# Mutating an antibody against a DUF961 protein

The target was a DUF961 domain-containing protein from Bacilli: MKITMTEAVVKESFGDILYIGCEVKREYDRELPELERPIKSATVTVGAEKYDKSIEIKLEADEKGAIHLPNVKKFAKVKMTDFIYDPKAKANTFSGGDSGETTAWGTLNENFTATTVQAVNPADKLADENGEKNK

The starting antibody Fv, with its heavy (H:) and light (L:) chains each numbered sequentially, was: VH: EVQLVESGAEVKKPGSSVKVSCKASGYQLQFYLIHWVRQAPGQGLEWMGGINFSYGEKYYAQKFQGRVTITADESTSTAYMELSSLRSEDTAVYYCARSFGSRPSKMDVWGQGTTVTVSS VL: QSALTQPASVSGSLGQSVTISCTGTSSDIGGGNGVSWYQQHPGKAPNLMIYETTRSSGVSNRFSGSKSGNTASLTISGLQAEDEADYYCSSADDNNRVVFGGGTKLTVL

Here is the predicted structure of the unmutated complex.
């Protein structure tokens, strides 16, 4: 079941969200320079004030198939568009020990997606190569 | 359990330096600042500076600029504060404290404090 | 760095309420930066009681925080003997530089 993470829900459940970084994977193409190769996937790492582990957010392509990389200073406060939480529960078992008892437990795979990750404060956008900031 | 554990008490002569350590454990260091706050006997709290573990950006109070050096070693989860050119007025308890990166003044966990005595 | 202004002392009788003020500038409290309140008993590290209006875990609802313009306030209702301590406010500027108030000694009569 997918859960829409509105800004209000994020504020109440996660608090402030800090940008850490983005890992970009690109399609291999020996005929193109590295940065001109199409983006295969992008995963943003953020920290949440009220959530005690890193959150990895897979970026979704827009309707034209483009993945929009964040343009944000590290450690800046961010917000997400189309932020979705898709938790997937998995049952696990272990049979063993001296009695041969079976132990069962659940794990929760917490999947997050968003279309964009943007600076809350415009001053936290990265400067371009000429020192100008995007808006 | 979130903990900040500081190094032991120090007795120093005027003109020397002191380096206090603060070992952090039990939380995701990369999202937090470590601050150094001192308190002279009978006096209030005084912020000296801070650092983030993620990439070592440092912040200093203007009063201590040039005398204080704050560093961090992510591999040992330890922050350091070094104060040089010590004077008797630097006799104080030195605390480290953490805050989440977006809320610098919200210091929710404190070290036990390190007493530094500067005497001739 | 400029300090935040607090009264040096306040007092109140058991069961009454007291309010401690904390006045800063437009570059810290007035700039929308968060305000923290700390309680410190003798010989102990400061303890975060409130950030803005949110109490730390385990802090009694007798403690409340508010802010208007450049001034923040900590209100302690139903005063108890253990409330006798030093109280500090704190805020930050837009450059992550933290500032503390001078502290207020609360005496419970």
């Amino acid at each position: 079941m997918k859960i829409t993470m509105t800004e209000a829900v994020v504020k109440e459940s996660f608090g402030d969200i800090l940008y850490i970084g983005c890992e970009v994977k690109r399609e291999y193409d020996r005929e193109l320079p590295e940065l001109e190769r199409p983006i295969k996937s992008a995963t943003v790492t953020v920290g949440a004030e009220k959530y005690d582990k890193s959150i990895e957010i897979k970026l979704e392509a827009d309707e034209k198939g483009a993945i929009h990389l964040p343009n944000v200073k590290k450690f800046a406060k961010v917000k997400m568009t189309d932020f979705i939480y898709d938790p997937k529960a998995k049952a696990n078992t272990f049979s063993g020990g001296d009695s041969g008892e079976t132990t069962a437990w659940g794990t929760l795979n917490e999947n997050f997606t968003a279309t964009t990750v943007q600076a809350v404060n415009p001053a936290d956008k990265l400067a371009d190569e000429n020192g100008e900031k995007n808006k | 359990e979130v903990q900040l554990v500081e190094s032991g008490a120090e007795v120093k002569k005027p003109g020397s330096s002191v380096k206090v350590s603060c070992k952090a454990s039990g939380y995701q260091l990369q999202f937090y600042l470590i601050h150094w706050v001192r308190q002279a006997p009978g006096q209030g709290l005084e912020w000296m500076g801070g650092i983030n573990f993620s990439y070592g950006e440092k912040y200093y109070a203007q009063k201590f600029q040039g005398r204080v050096t704050i560093t961090a070693d992510e591999s040992t989860s330890t922050a350091y504060m070094e104060l040089s050119s010590l004077r008797s007025e630097d006799t104080a308890v030195y605390y480290c404290a953490r805050s989440f990166g977006s809320r610098p003044s919200k210091m929710d966990v404190w070290g036990q404090g390190t007493t530094v005595t500067v005497s001739s | 760095q400029s300090a935040l202004t607090q009264p040096a002392s306040v007092s109140g009788s058991l069961g009454q309420s007291v309010t401690i003020s904390c006045t800063g500038t437009s570059s810290d409290i007035g700039g929308g930066n968060g305000v923290s309140w700390y309680q410190q008993h003798p010989g102990k590290a400061p303890n975060l009681m409130i950030y803005e209006t949110t109490r730390s875990s385990g802090v009694s609802n007798r403690f409340s925080g508010s802010k208007s313009g450049n001034t923040a306030s900590l209100t302690i209702s139903g005063l108890q003997a253990e409330d006798e301590a030093d109280y500090y406010c704190s805020s930050a500027d837009d450059n992550n530089r933290v500032v503390f108030g001078g502290g207020t000694k609360l005496t419970v009569l």

All structures and binding outcomes here were predicted by a computer model of the interface, not measured.

## The heavy-chain loops

The first mutant combined H:Q30L and H:Y32M in CDR-H1, and its predicted affinity was far lower than that of the start. H:Q30 had donated or accepted a hydrogen bond at target S54 (target residues carry no prefix), while H:Y32 had only grazed E49 and F75. The mutant could not be placed reliably on the target. Leucine's side chain cannot form that hydrogen bond, and the tyrosine may have supported the loop, but the two effects could not be separated. The start remained the reference, meaning the best design so far and the basis for each new mutant.

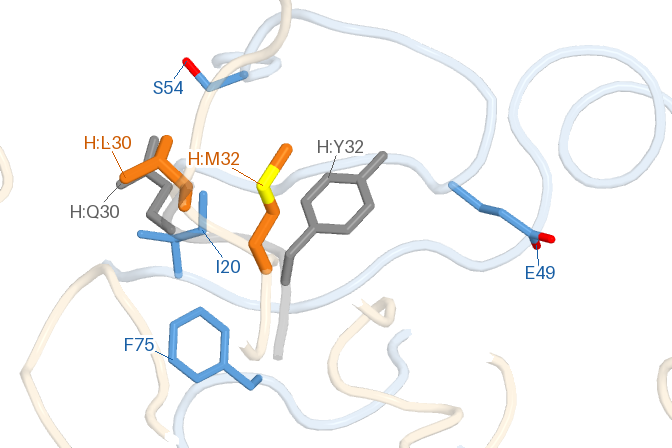
H:Q30L and H:Y32M are shown near I20, E49, S54 and F75, with old side chains gray, new ones orange and target residues blue. Throughout, dashed lines are the polar contacts of just the one model drawn; the text counts only contacts that most of the models share.

Pairing H:Y55E in CDR-H2 with H:S102R in CDR-H3 left predicted affinity about the same, so neither was kept. H:Y55 had rested against K74 and F75 and hydrogen-bonded to the K74 backbone. Glutamate kept both neighbors and formed a salt bridge with K74. At H:102, serine's hydrogen bond to D16 gave way to arginine's contacts with F75 and A76, a backbone hydrogen bond with F75 and a salt bridge with D124. These gains were apparently offset: the arginine sat near positively charged K73, and in the shifted pose H:L33 no longer packed against F75, nor H:R103 against E49.

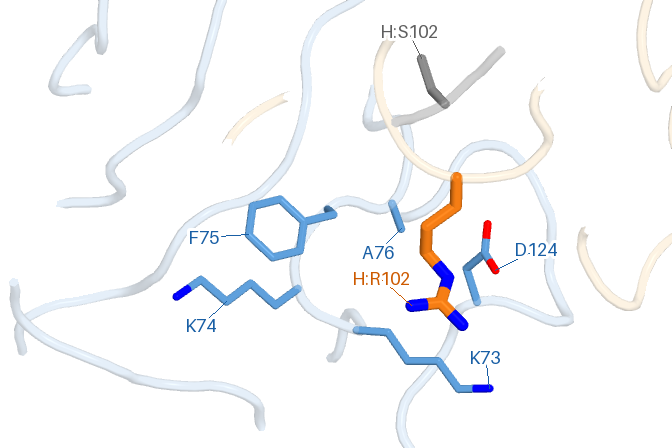
H:S102R is shown among K73, K74, F75, A76 and D124, with the old binder overlaid on the new pose.

H:S102R alone ranked lower than the reference. It removed the serine that bonded to D16, and no dependable pose emerged. The comparison suggests that H:Y55E had compensated for the arginine in the double mutant, perhaps by supporting the shifted arrangement.

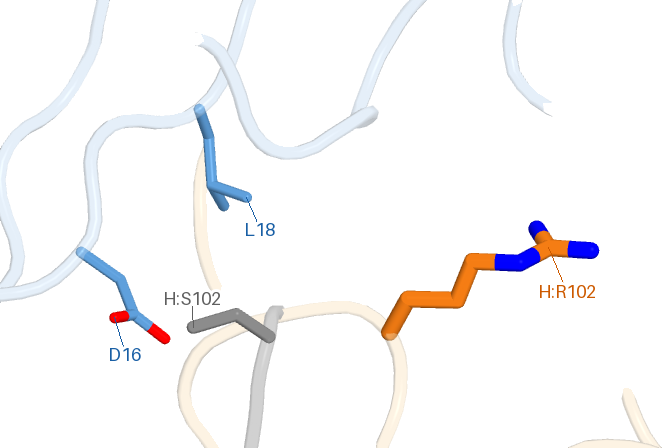
H:S102R is superimposed on the reference pose beside D16 and L18.

## CDR-L1

L:G32Y was predicted to improve binding and became the reference. The glycine had made no consistent contact, whereas the tyrosine lay against N121 and P122, where a target loop entered a short helix. Nearby, L:D94 gained a hydrogen bond to N121 and contact with A123, and H:F31 picked up L18. Aromatic rings pack well against proline, so the tyrosine plausibly gave the light chain a foothold that also settled its neighbors.

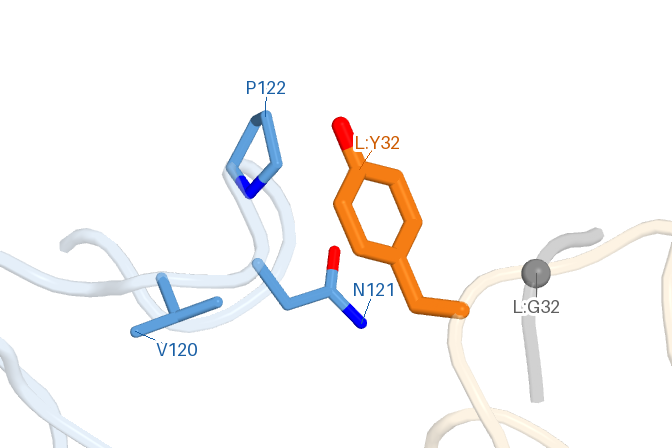
L:G32Y is shown beside V120, N121 and P122, with the old binder overlaid on the new pose.

## CDR-H3 and CDR-H1

With H:F100R in CDR-H3, the modelled interface deteriorated sharply. The phenylalanine had packed against strand residues L18 and A48 and loop residues D16 and E49. Arginine might seem a natural partner for those two acids, but the model found no convincing way to dock the mutant. A flexible, charged side chain was probably a poor substitute for a ring covering nonpolar surface.

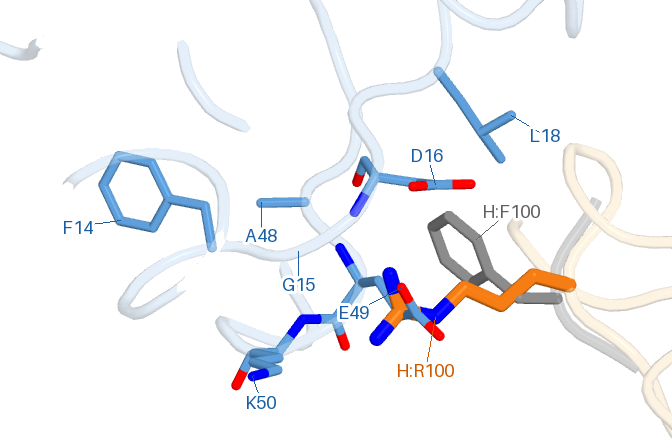
H:F100R is placed on the reference pose near D16, L18, A48, E49 and K50.

The opposite charge, H:F100E, also ranked far lower, again with no reliable pose. Glutamate would both remove the ring and bring a negative charge near D16 and E49. Since both charges fared so badly, the loss of hydrophobic packing was the simplest shared explanation.

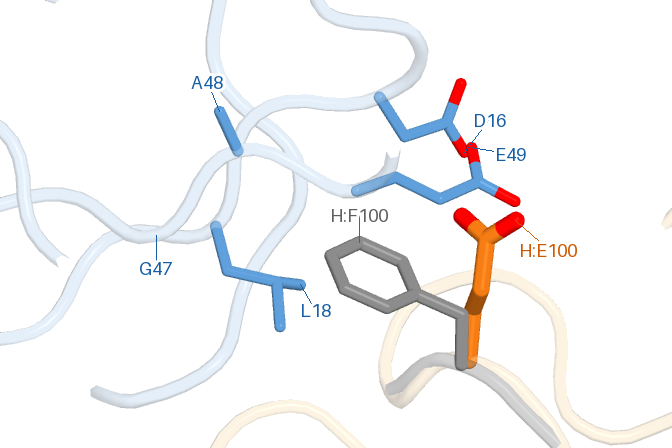
H:F100E is placed on the reference pose near D16, L18, G47, A48 and E49.

Combining H:Q28N in CDR-H1 with H:R103P in CDR-H3 made little difference to predicted affinity, and the reference stayed. H:Q28 had leaned on D52, while asparagine formed hydrogen bonds with it involving each partner's backbone. Proline gave up arginine's salt bridges to D16 and E49 and made no lasting contact of its own. H:S102 also lost D16, and H:F31 lost L18. Either the new bonds made up the difference, or the salt bridges were worth less than they looked.

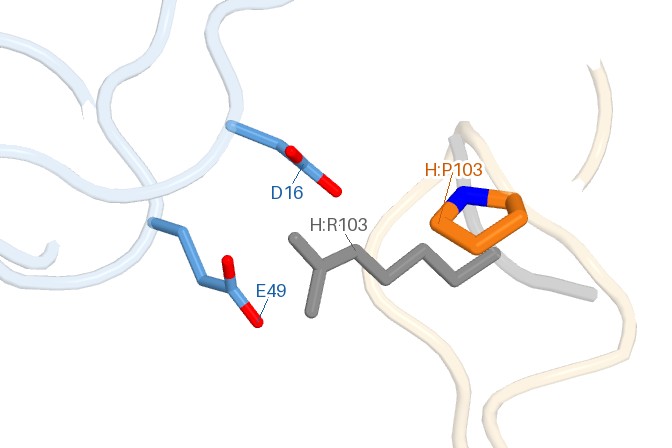
H:R103P is shown with D16 and E49.

H:F31Y, in CDR-H1, was expected to reduce affinity. Phenylalanine had nestled among L18, I20, G47, K53 and S54. Tyrosine retained I20 and G47 and hydrogen-bonded to S54, but lost the packing with L18 and K53. A new contact between H:S54 and F75 did not make up for the change. The added hydroxyl probably kept the ring from sitting as snugly on this partly hydrophobic patch.

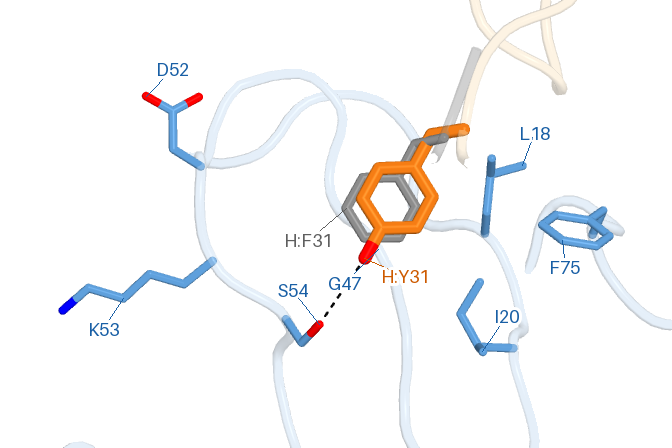
H:F31Y is shown among L18, I20, G47, K53 and S54.

The CDR-H3 pair H:S102A and H:R103S ranked higher, and both mutations joined L:G32Y in the reference. Alanine kept serine's contact with K77 but lost its hydrogen bond to D16. The new serine at H:103 only brushed D16 and E49, where arginine had formed salt bridges. The contacts alone did not explain the gain. One possibility is that those polar interactions barely repaid the cost of shedding water and immobilizing a long side chain, though neither mutation could be credited separately.

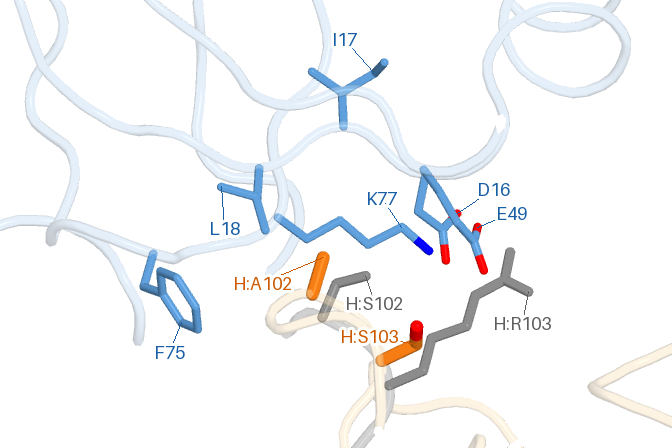
H:S102A and H:R103S are shown near D16, L18, E49 and K77.

## The light-chain loops

Predicted affinity was lower with L:T54Q in CDR-L2 and L:D94F in CDR-L3. The threonine had no regular target partner, and glutamine came only just within reach of K11 and K50. L:D94 had hydrogen-bonded to N121 and packed against A123, whereas phenylalanine merely skimmed N121. Losing the aspartate's interactions seemed the likelier cause, although it was not tested alone.

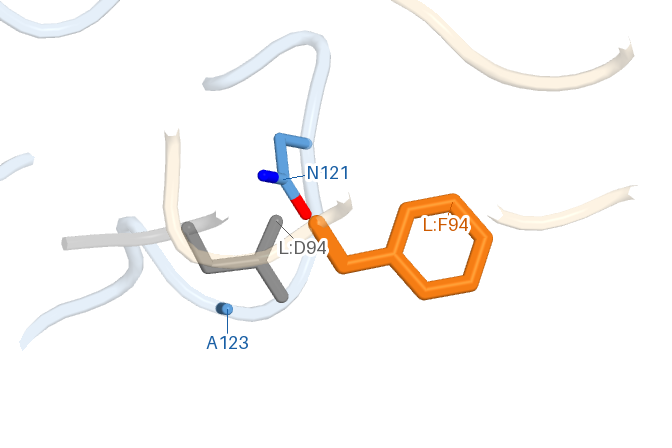
L:D94F is shown beside N121 and A123.

A mutant carrying L:Y32H and L:D94W was predicted to impair binding. Histidine held on to N121 and P122 but lacked the contact with V120 that tyrosine made in this reference. Tryptophan still touched A123, without aspartate's hydrogen bond to N121. The smaller ring at L:32, the missing bond at L:94, or both could have been responsible. The reference kept its tyrosine and aspartate.

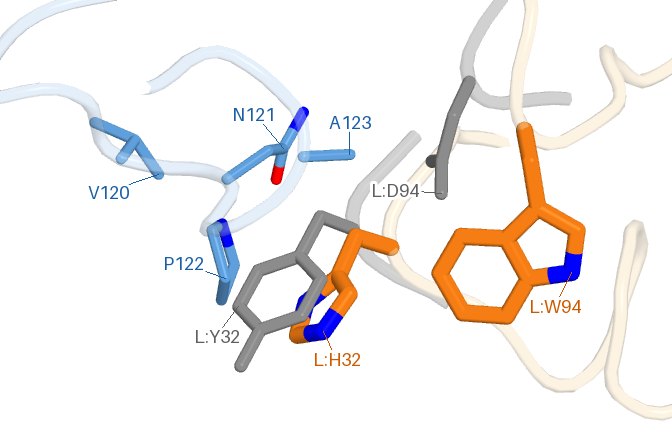
L:Y32H and L:D94W are shown along V120, N121, P122 and A123.

## The middle of CDR-H3

H:A102V ranked about level with the reference and was not carried forward. Alanine had touched K77, and valine reached D16, L18 and A76 as well, while L:D94 lost its contact with A123. The position evidently had room for a small branched side chain, but touching more of the target brought no net predicted benefit.

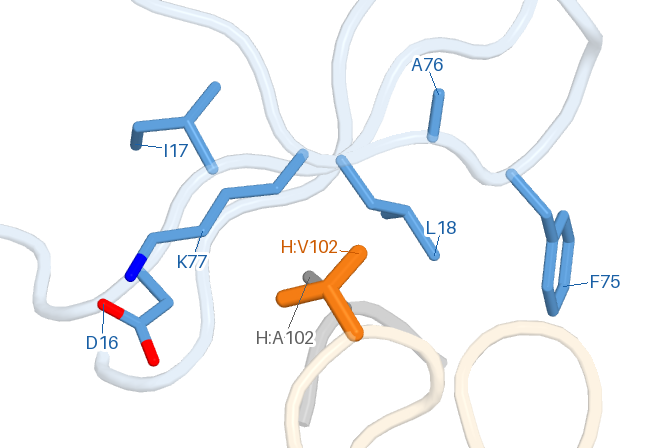
H:A102V is shown among D16, L18, A76 and K77.

The modelled interface deteriorated when H:G101F was combined with H:A102S. Phenylalanine packed against L18 and F75, which glycine had scarcely reached. Serine kept K77 and restored the hydrogen bond to D16, but H:N52 lost its contact with F75. The local gains made this result hard to explain from contacts. The ring may have crowded CDR-H2 away from F75, or the loop may have needed glycine's backbone freedom.

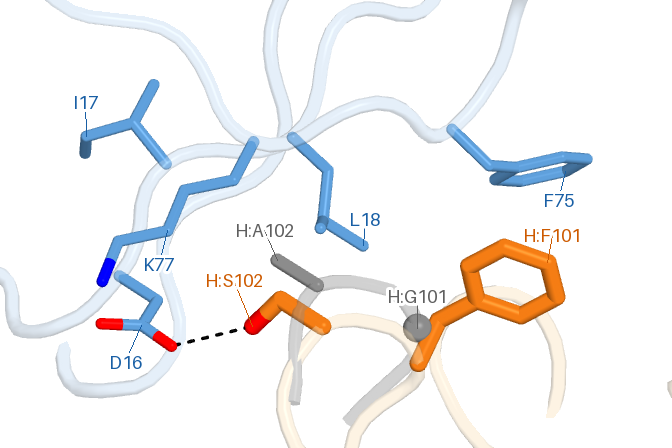
H:G101F and H:A102S are shown near D16, L18, F75 and K77.

H:F100P was expected to reduce affinity greatly. With the ring that had covered D16, L18, A48 and E49 gone, the binding pose became uncertain. Proline is nonpolar, but it has little reach and restricts the backbone. Together with the arginine and glutamate mutants, this suggested that the site needed phenylalanine's size and shape as well as its hydrophobicity.

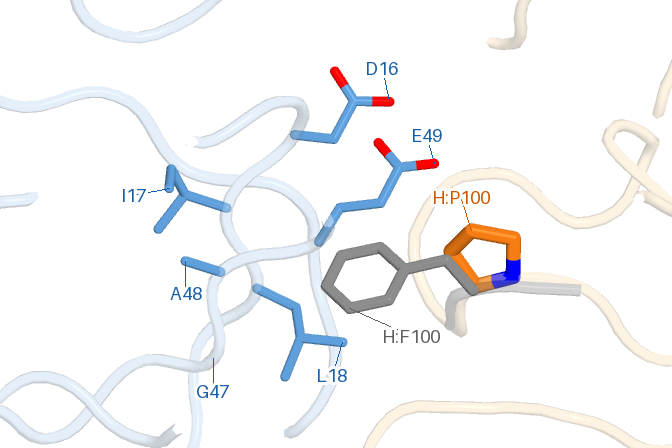
H:F100P is superimposed on the reference pose near D16, I17, L18, A48 and E49.

## CDR-H2 and the CDR1 loops

H:N52L in CDR-H2, together with L:D28N in CDR-L1, gave far higher predicted affinity, and this mutant became the reference. Leucine packed against F75, as asparagine had, while neither residue at L:28 consistently touched the target. Elsewhere, H:Y55 exchanged contact with K74 for I20, H:E57 reached F75, and H:F100 added I17. A nonpolar leucine should suit a phenyl ring better than a polar amide does, which made H:N52L the more obvious explanation. An indirect effect of removing the charge at L:28 could not be excluded.

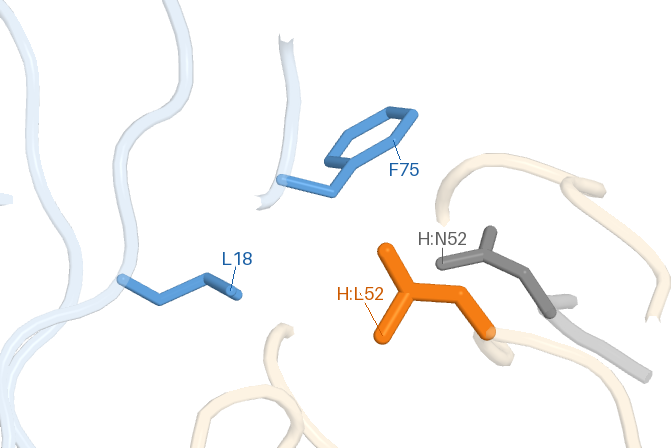
H:N52L is shown beside L18 and F75.

The combination of H:Q28Y in CDR-H1 and H:Y55L in CDR-H2 ranked lower. Tyrosine at H:28 still rested on D52 but lacked glutamine's hydrogen bond to its backbone. Leucine at H:55 kept F75 but fell short of I20, which the longer tyrosine had reached. Each mutation removed an interaction, so either could have contributed.

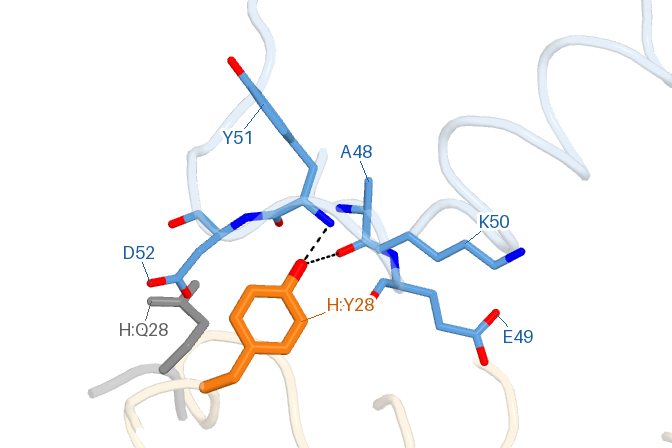
H:Q28Y is shown near E49, K50, Y51 and D52.

## The whole interface

The best design carried H:N52L, H:S102A, H:R103S, L:D28N and L:G32Y. It ranked far higher than the start, and its interface was predicted with confidence.

Its sequence was: VH: EVQLVESGAEVKKPGSSVKVSCKASGYQLQFYLIHWVRQAPGQGLEWMGGILFSYGEKYYAQKFQGRVTITADESTSTAYMELSSLRSEDTAVYYCARSFGASPSKMDVWGQGTTVTVSS VL: QSALTQPASVSGSLGQSVTISCTGTSSNIGGYNGVSWYQQHPGKAPNLMIYETTRSSGVSNRFSGSKSGNTASLTISGLQAEDEADYYCSSADDNNRVVFGGGTKLTVL

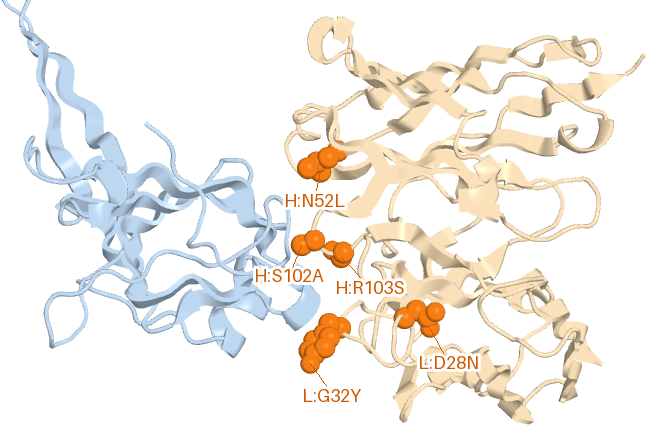
The final complex is shown with the target pale blue, the binder pale orange and the side chains that differ from the start as orange spheres.

The predictions favored a binder that covered the target's strands with phenyl rings: H:F100 over I17, L18, G47 and A48, and H:F31 over L18, I20 and G47. A charge or proline at H:100 was very costly, and even an added hydroxyl at H:31 was disfavored. Around F75, the preferred arrangement was largely hydrophobic, with leucine at H:52 and a tyrosine at H:55 that also reached I20. On the light chain, tyrosine at L:32 covered a further patch from V120 to P122.

Around this packing, the best design retained polar links from H:Q28 to the D52 backbone, L:D94 to N121 and H:K106 to E49, although that lysine was never varied. Mutants with aromatic residues at H:28, H:101 or L:94 ranked lower, each alongside a second mutation, and replacing H:Q30 and H:Y32 together with nonpolar side chains was strongly disfavored.

At H:102 and H:103, the predictions favored small side chains: alanine or valine at the first, and at the second a serine, which hydrogen-bonded to D16 in the best design. Despite the nearby acids D16 and E49, arginine was not the preferred residue at H:100, H:102 or H:103.